# Nanobody replacements at a helix and strand surface of a DUF190 protein

A helical serine, hydrogen-bonded to the backbone of a nanobody loop, marked the site on the target, a DUF190 domain-containing protein from Actinomycetes. All structures and outcomes here were predicted by a model, and binding was never measured.

Target sequence: MTPRALVPACRLTVTVLNRSRWKHTPLYVEILTRAKRYGLRNATVLRAVEGFGADGVVGTARVLGLGDRAPLMLVMTDEEPRISGFLDELDPLMEIESMVVERVHQVVVSVPGAGQQMQERA

Starting nanobody: EVQLVESGGGLVQPGGSLRLSCTASGMGLFLTSMGWYRQAPGNQRELAATITGYGSIKYADSVKGRFTISRDKNTVYLQMNSLKPEDTAVYYCHLGNALGWDDTPDYWGQGTQVTVSS

Backbone model:
């Protein structure tokens, strides 16, 4: 039987519009690429059917011509210090609609003995 | 590991100025609160000034208008002007979680003596 543990973690959710770009790259692609290069434990991009931000304008993939404003969410989880460091590296000029941080607990599988596959990323 | 390197401090006459600095390494700072607490002999350690990684600043009432805290990347500065004898204390750099999460560690520097001679 493999024991399990709950460890504290930080979940970062970044929302951008489909149309948003960083220079020549879609903004969500740039953020995902940076998350992978930084070495975050995981990052997932979710495409919204529709949504609105601070301007109140609804973007929707269901209506032709309105999909450019449909939101995408990037969800990332790691230890709080690593999420904090990733946030340090995001450029404040990026057109991010919102960022939310949450304290969560991640279920991890504790492997008995030394030399197990779980590596600490300090 | 997290490390805090402090500099500045010393002896000045009343009305003088000093600039403290504290450089943090070993963790990201965006979600942190960083700054100085001070402790005079026989007193409790008290907040002087803090700044979060996202730019929110707090001052103790006793230093408002005289102290200015600022941040440049991983270094925080405390500009202390119009110093008074009651500002004499050991100033400790502090780094903690800005969100109030109760299982996150705090980090403290070694302390920097500031003495304002009367």
């Amino acid at each position: 039987m493999t024991p399990r543990a709950l460890v504290p973690a930080c979940r970062l959710t970044v929302t951008v519009l489909n149309r948003s770009r960083w220079k020549h790259t879609p903004l969500y692609v740039e953020i995902l690429t940076r998350a992978k290069r930084y070495g975050l434990r995981n990052a997932t991009v979710l495409r919204a059917v529709e949504g609105f931000g601070a301007d109140g304008v609804v973007g929707t993939a269901r209506v032709l011509g309105l999909g450019d404003r449909a939101p995408l969410m990037l969800v990332m989880t790691d230890e709080e210090p690593r999420i904090s460091g990733f946030l340090d590296e995001l450029d404040p000029l990026m057109e991010i609609e919102s960022m939310v941080v949450e304290r969560v607990h991640q279920v991890v599988v504790s492997v008995p003995g030394a030399g197990q596959q779980m590596q600490e990323r300090a | 590991e997290v490390q805090l390197v402090e500099s500045g401090g010393g002896l000045v006459q009343p009305g003088g100025s000093l600039r403290l600095s504290c450089t943090a390494s070993g963790m990201g700072l965006f979600l942190t609160s960083m700054g100085w607490y001070r402790q005079a002999p026989g007193n409790q350690r008290e907040l002087a000034a803090t700044i979060t990684g996202y730019g929110s600043i707090k001052y103790a009432d006793s230093v408002k208008g005289r102290f200015t805290i600022s941040r440049d990347k991983n270094t925080v500065y405390l500009q202390m002007n119009s110093l008074k004898p009651e500002d004499t204390a050991v100033y400790y750099c502090h780094l903690g979680n800005a969100l109030g999460w109760d299982d996150t560690p705090d980090y403290w520097g070694q302390g920097t003596q500031v003495t304002v001679s009367s």

Residues are numbered sequentially along each chain, without an antibody numbering scheme. The serine, target S84, shared its helix with E80, P81, L87 and D88, which faced the binder's CDR1 loop. The binder's CDR3 reached the neighbouring strands at target C10, E102 and R103. Each mutant was compared with the parent sequence, meaning the best design at that point.

## 1. G28N and D102F

Binder G28 made a backbone hydrogen bond to target S84, while binder D102 only grazed target R103. With both replaced, the modelled interface deteriorated sharply. No reliable pose emerged, and this mutant alone could not separate the effects of the two replacements.

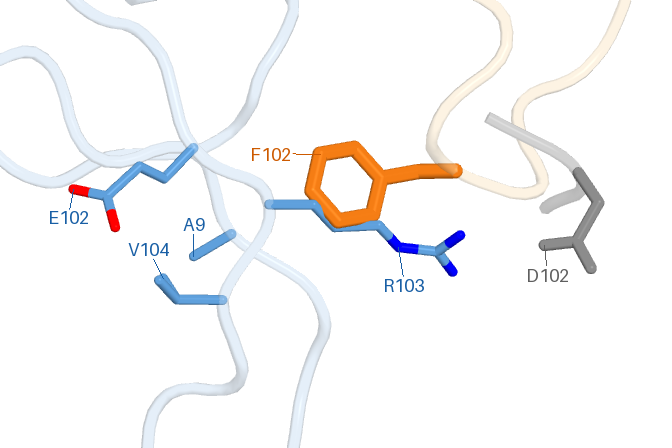
D102F overlaid on the parent pose near target E102 and R103, with the old side chain gray, the new one orange and target residues blue. Each close-up shows one of several predicted models, with close polar atoms joined by dashes; a bond that most other predictions lack is treated as absent in the text.

## 2. G28V and L31E

This mutant altered binder G28, beside target S84, and binder L31, which rested against target E80, S84, L87 and V101. It was far less likely to bind, by the model, and its placement was uncertain. Valine may have crowded the helix, while glutamate brought negative charge to a partly nonpolar patch beside target E80.

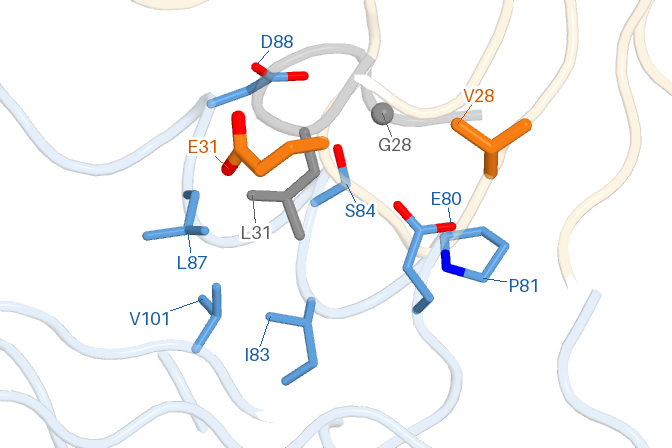
G28V and L31E overlaid on the parent pose near target E80, S84, L87 and V101.

## 3. L31N

Asparagine alone replaced binder L31, which had bridged the target's helix and strand at L87 and V101. The modelled interface deteriorated greatly, leaving no dependable pose. Asparagine is close to leucine in size but polar, suggesting that this patch needed a hydrophobic side chain.

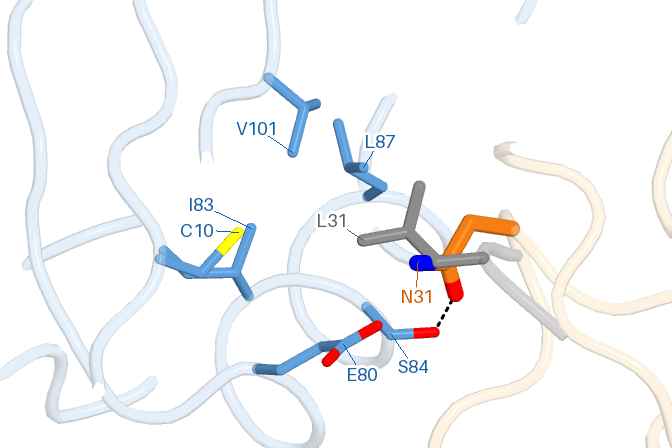
L31N among target C10, I83, L87 and V101.

## 4. F30W and L31F

Binder F30, lying against target S84 and L87, was enlarged together with binder L31, which also reached target E80 and V101. By the model, the mutant was less likely to bind. The new rings added contacts with target M99, C10 and I83, but binder M27 lost target P81. The extra bulk may have shifted the loop.

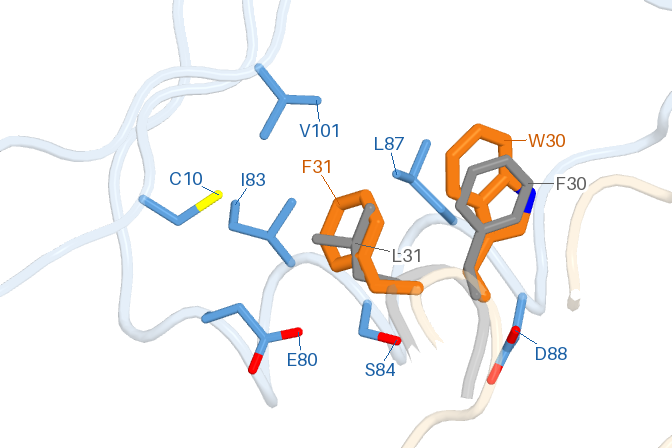
F30W and L31F with target C10, I83, S84 and L87.

## 5. W101F

Phenylalanine replaced binder W101, whose indole lay across target C10, E80, E102 and R103. The modelled interface deteriorated. The nanobody could no longer be placed with confidence, perhaps because the smaller ring covered too little of the surface between helix and strands.

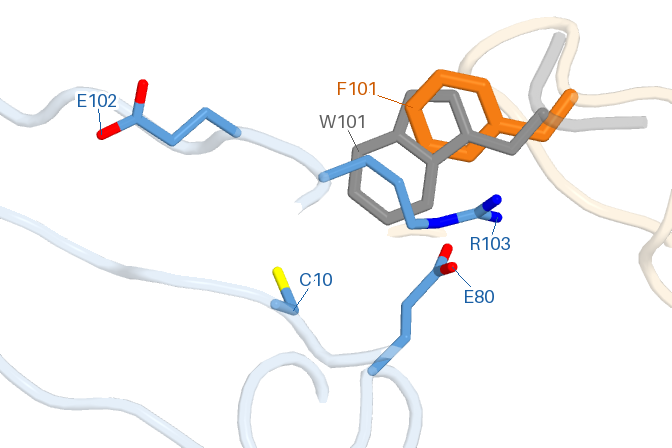
W101F beside target C10, E80, E102 and R103.

## 6. D102E

Binder D102, in marginal contact with target R103, was lengthened by one methylene group. The modelled interface was essentially unchanged, and the replacement was not retained. The glutamate made a backbone hydrogen bond to target R103 without evident benefit; keeping the charge probably made the exchange easy to tolerate.

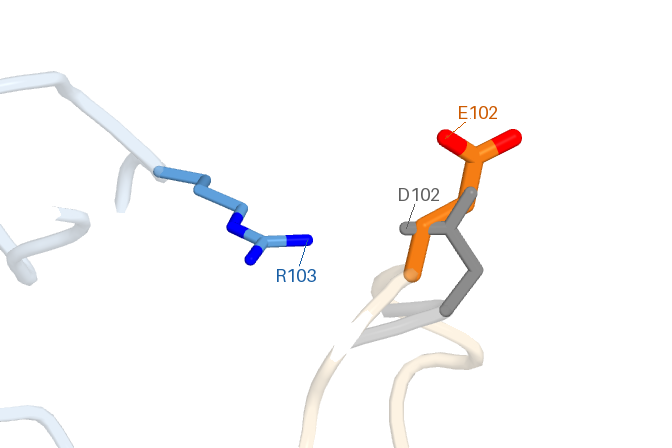
D102E beside target R103.

## 7. D103R

The charge of binder D103, which formed a salt bridge with target R103, was reversed. Binding became less likely, by the model. The new arginine found no lasting partner, and binder L31 lost contact with target V101. Exchanging an attractive pair for two positive charges plausibly disturbed both loops.

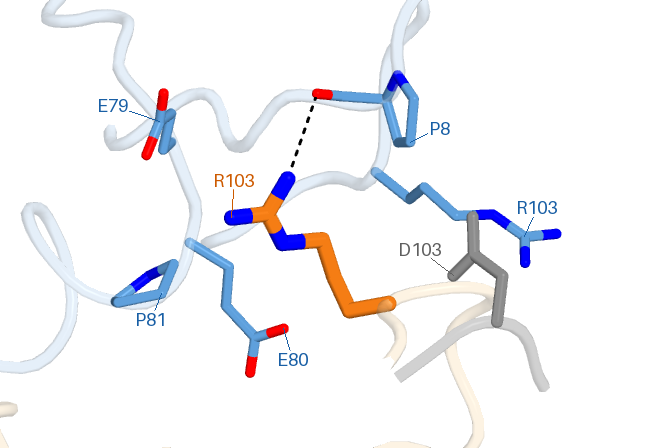
D103R with target P8, E80 and R103.

## 8. G28N

Asparagine was introduced on its own at binder G28, whose backbone bonded to target S84. The modelled interface deteriorated severely, with no trustworthy pose. This replacement could therefore have accounted for the first mutant's result. A close approach to the helix probably left little room for a side chain.

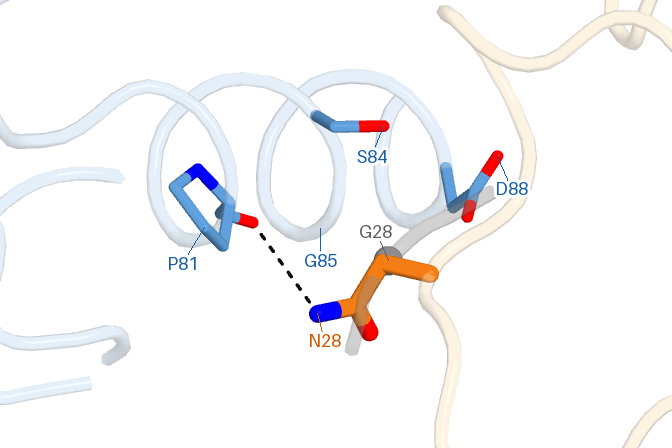
G28N near target P81, S84, G85 and D88.

## 9. G28E

The same binder glycine, next to target S84, became glutamate. The model rated this mutant much less likely to bind and gave it no settled position. Repulsion from target D88 was possible, but neutral asparagine had fared similarly, pointing instead to crowding or a backbone shape that favoured glycine.

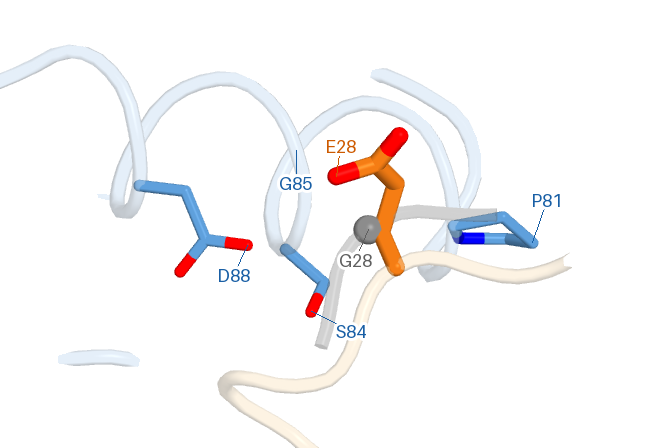
G28E near target P81, S84, G85 and D88.

## 10. L31K

Lysine took the place of binder L31 against target E80, S84, L87 and V101. A large deterioration of the modelled interface followed, and the pose was unresolved. Even with target E80 nearby, partly burying a charged amine was probably too costly.

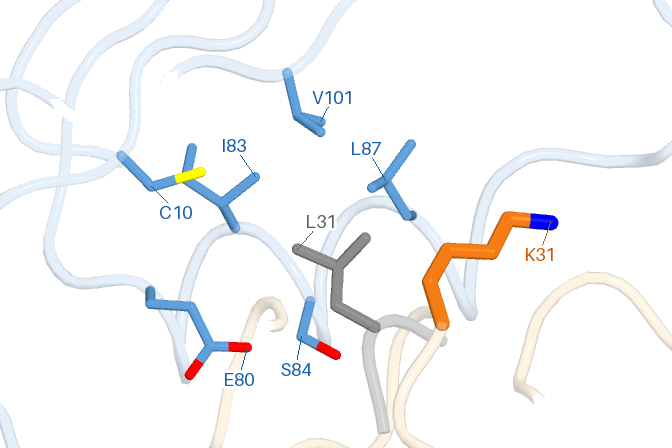
L31K overlaid on the parent pose among target E80, I83, L87 and V101.

## 11. L31W and D102E

Binder L31, seated against target L87 and V101, was replaced along with binder D102, which brushed target R103. The mutant was far less likely to bind, by the model, and yielded no reliable contacts. Because D102E alone had been neutral, tryptophan was the likelier cause, presumably through its bulk.

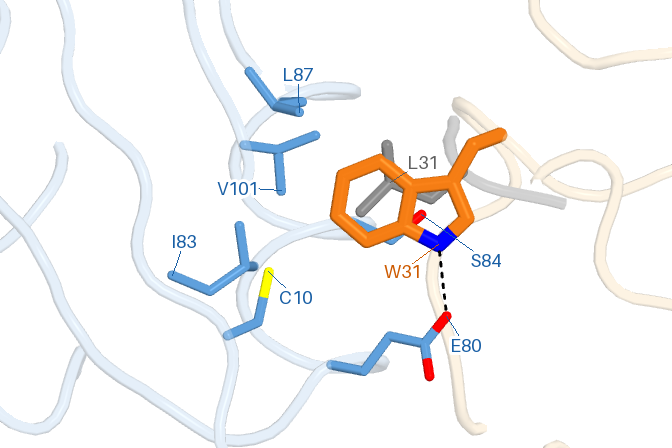
L31W among target C10, I83, L87 and V101.

## 12. G28L and L31A

Binder G28 acquired a side chain beside target S84, while binder L31, in contact with target L87 and V101, was shortened. The modelled interface deteriorated steeply. No convincing pose remained; crowding at the first position and lost packing at the second could both have contributed.

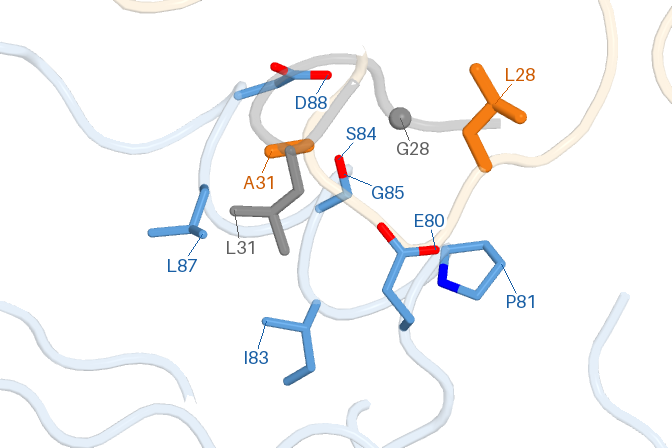
G28L and L31A overlaid on the parent pose near target P81, S84 and L87.

## 13. L29K and F30S

Polar residues replaced binder L29 and F30. Both had made backbone hydrogen bonds to target S84 and D88, and the phenylalanine had also leaned on target S84 and L87. The modelled interface improved, and this mutant became the parent sequence.

Binder K29 formed a salt bridge with target D91, keeping the backbone bond to D88 but not to S84. Binder S30 retained both backbone bonds and the L87 contact, and added a hydrogen bond to target D88. The pair probably suited this acidic end of the helix, although neither replacement was tested alone.

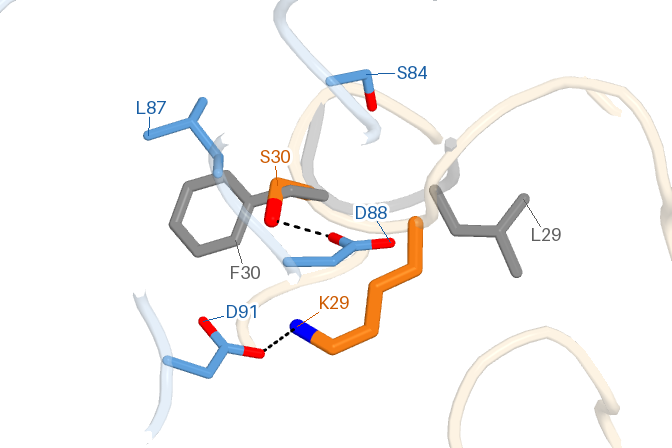
L29K and F30S with target S84, L87, D88 and D91.

## 14. M27L and T32S

In the new parent sequence, binder M27 rested on target E80 and P81, and binder T32 skimmed target S84. Replacing both made binding much less likely, by the model. The pose was too uncertain for contacts to explain why two conservative replacements cost so much.

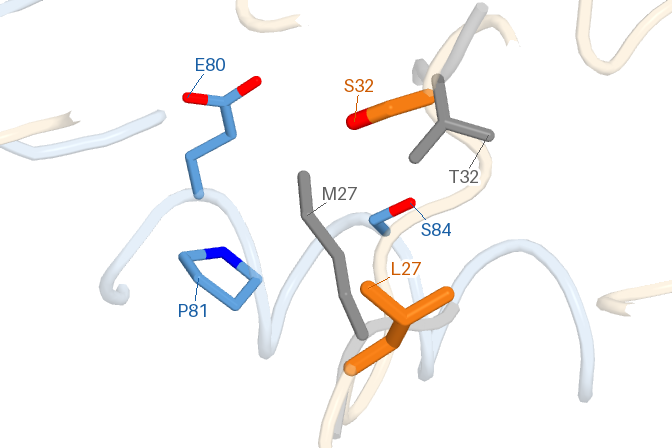
M27L and T32S overlaid on the parent pose near target E80, P81 and S84.

## 15. M27H

Histidine replaced binder M27 against target E80 and P81. The modelled interface improved, and the replacement joined K29 and S30 in the parent sequence.

Binder H27 preserved both contacts and added a hydrogen bond to target E80. Elsewhere, binder G28 gained a backbone-to-backbone hydrogen bond with target P81, binder D102 a salt bridge with target R103, and binder D103 a contact with target P8. A ring able both to pack and to hydrogen-bond may have seated the two loops more closely.

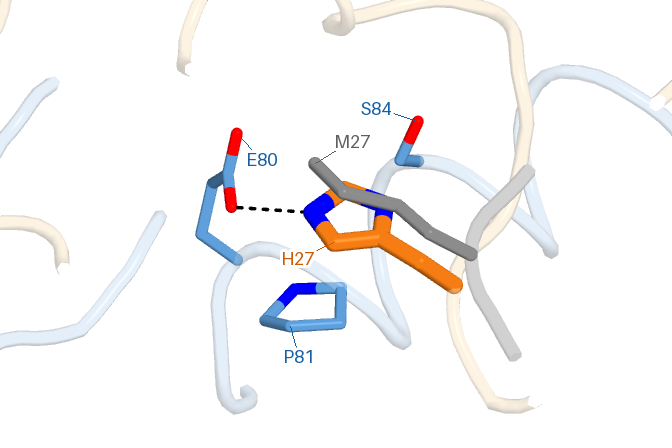
M27H beside target E80, P81 and S84.

## 16. L31V and T32S

Binder L31, still against target E80, S84, L87 and V101, was trimmed together with binder T32, at the edge of target S84. The modelled interface deteriorated heavily, with no well-defined pose. Valine may have been too short, but T32S had also appeared in mutant 14 and could have contributed.

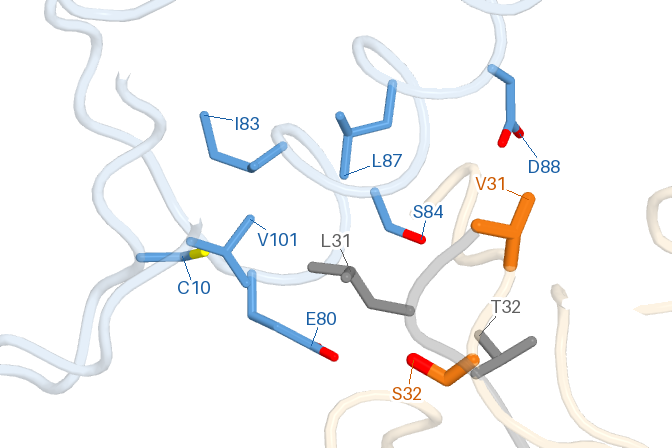
L31V and T32S overlaid on the parent pose near target S84, L87 and V101.

## 17. S30A

Alanine removed the hydroxyl of binder S30, a residue that hydrogen-bonded to target D88 and touched L87. By the model, binding was about as likely as before, and the parent sequence kept serine. The backbone bonds and L87 contact persisted, and binder K29 gained a salt bridge with target D88. The hydroxyl thus seemed dispensable, or its loss was offset.

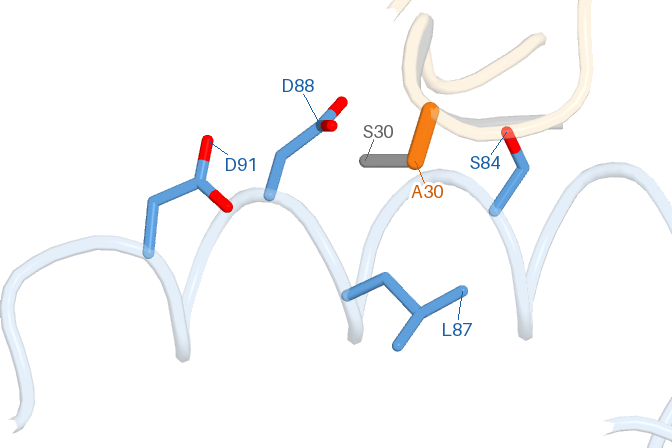
S30A with target S84, L87, D88 and D91.

## 18. K29H and L31I

Binder K29, paired with target D91, became histidine, and binder L31, against target L87 and V101, became isoleucine. The model judged this mutant far less likely to bind.

Binder H29 hydrogen-bonded to target D88 but lacked the salt bridge, and binder I31 no longer reached target L87. Target E80 gained packing from binder N97 but lost its hydrogen bond to binder H27 and its contact with binder W101. Binder D102 also lost its salt bridge. Reduced charge, altered branching or both may have unsettled the loops.

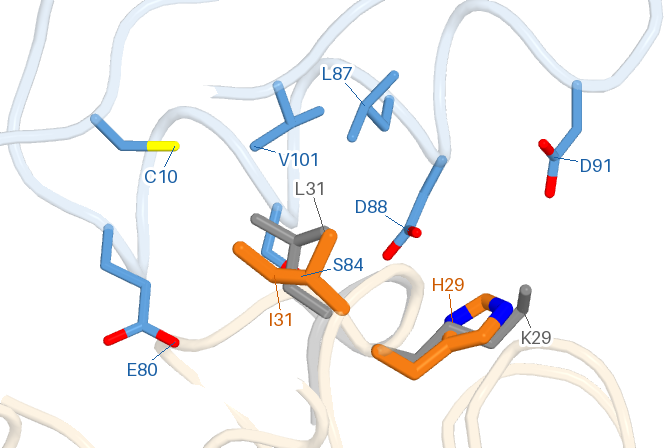
K29H and L31I with target E80, L87, D88, D91 and V101.

## What the predictions favoured

The best design was mutant 15, carrying M27H, L29K and F30S. By the model, it was far more likely to bind than the starting nanobody, although its interface was predicted with only moderate confidence.

Final sequence: EVQLVESGGGLVQPGGSLRLSCTASGHGKSLTSMGWYRQAPGNQRELAATITGYGSIKYADSVKGRFTISRDKNTVYLQMNSLKPEDTAVYYCHLGNALGWDDTPDYWGQGTQVTVSS

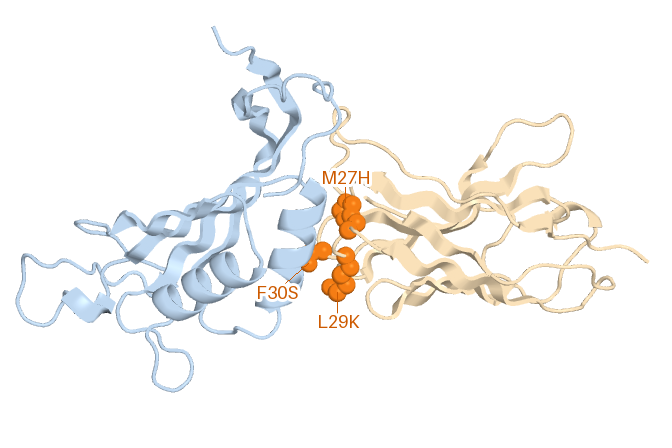
The final complex, with the target pale blue, the binder pale orange and the side chains from M27H, L29K and F30S as orange spheres.

The predictions favoured a CDR1 whose backbone hydrogen-bonded along the target helix at P81, S84 and D88. That loop fared best with glycine at binder position 28 and leucine at 31, the latter reaching target L87 and V101. Around them, histidine at 27 suited target E80 and P81, and lysine at 29 together with a small residue at 30, serine or alanine, suited target D88 and D91.

In CDR3, the predictions favoured tryptophan at binder position 101, spanning helix and strands, and an acidic residue at 103 facing target R103. Position 102 accepted either aspartate or glutamate in the starting background.

The replacements to avoid in the binder were a side chain at 28, a polar or charged residue at 31, a smaller ring at 101 and a positive charge at 103. Other hydrophobic residues at 31, and serine at 32, also warranted caution: they were tried only alongside other replacements, but the modelled interface deteriorated every time.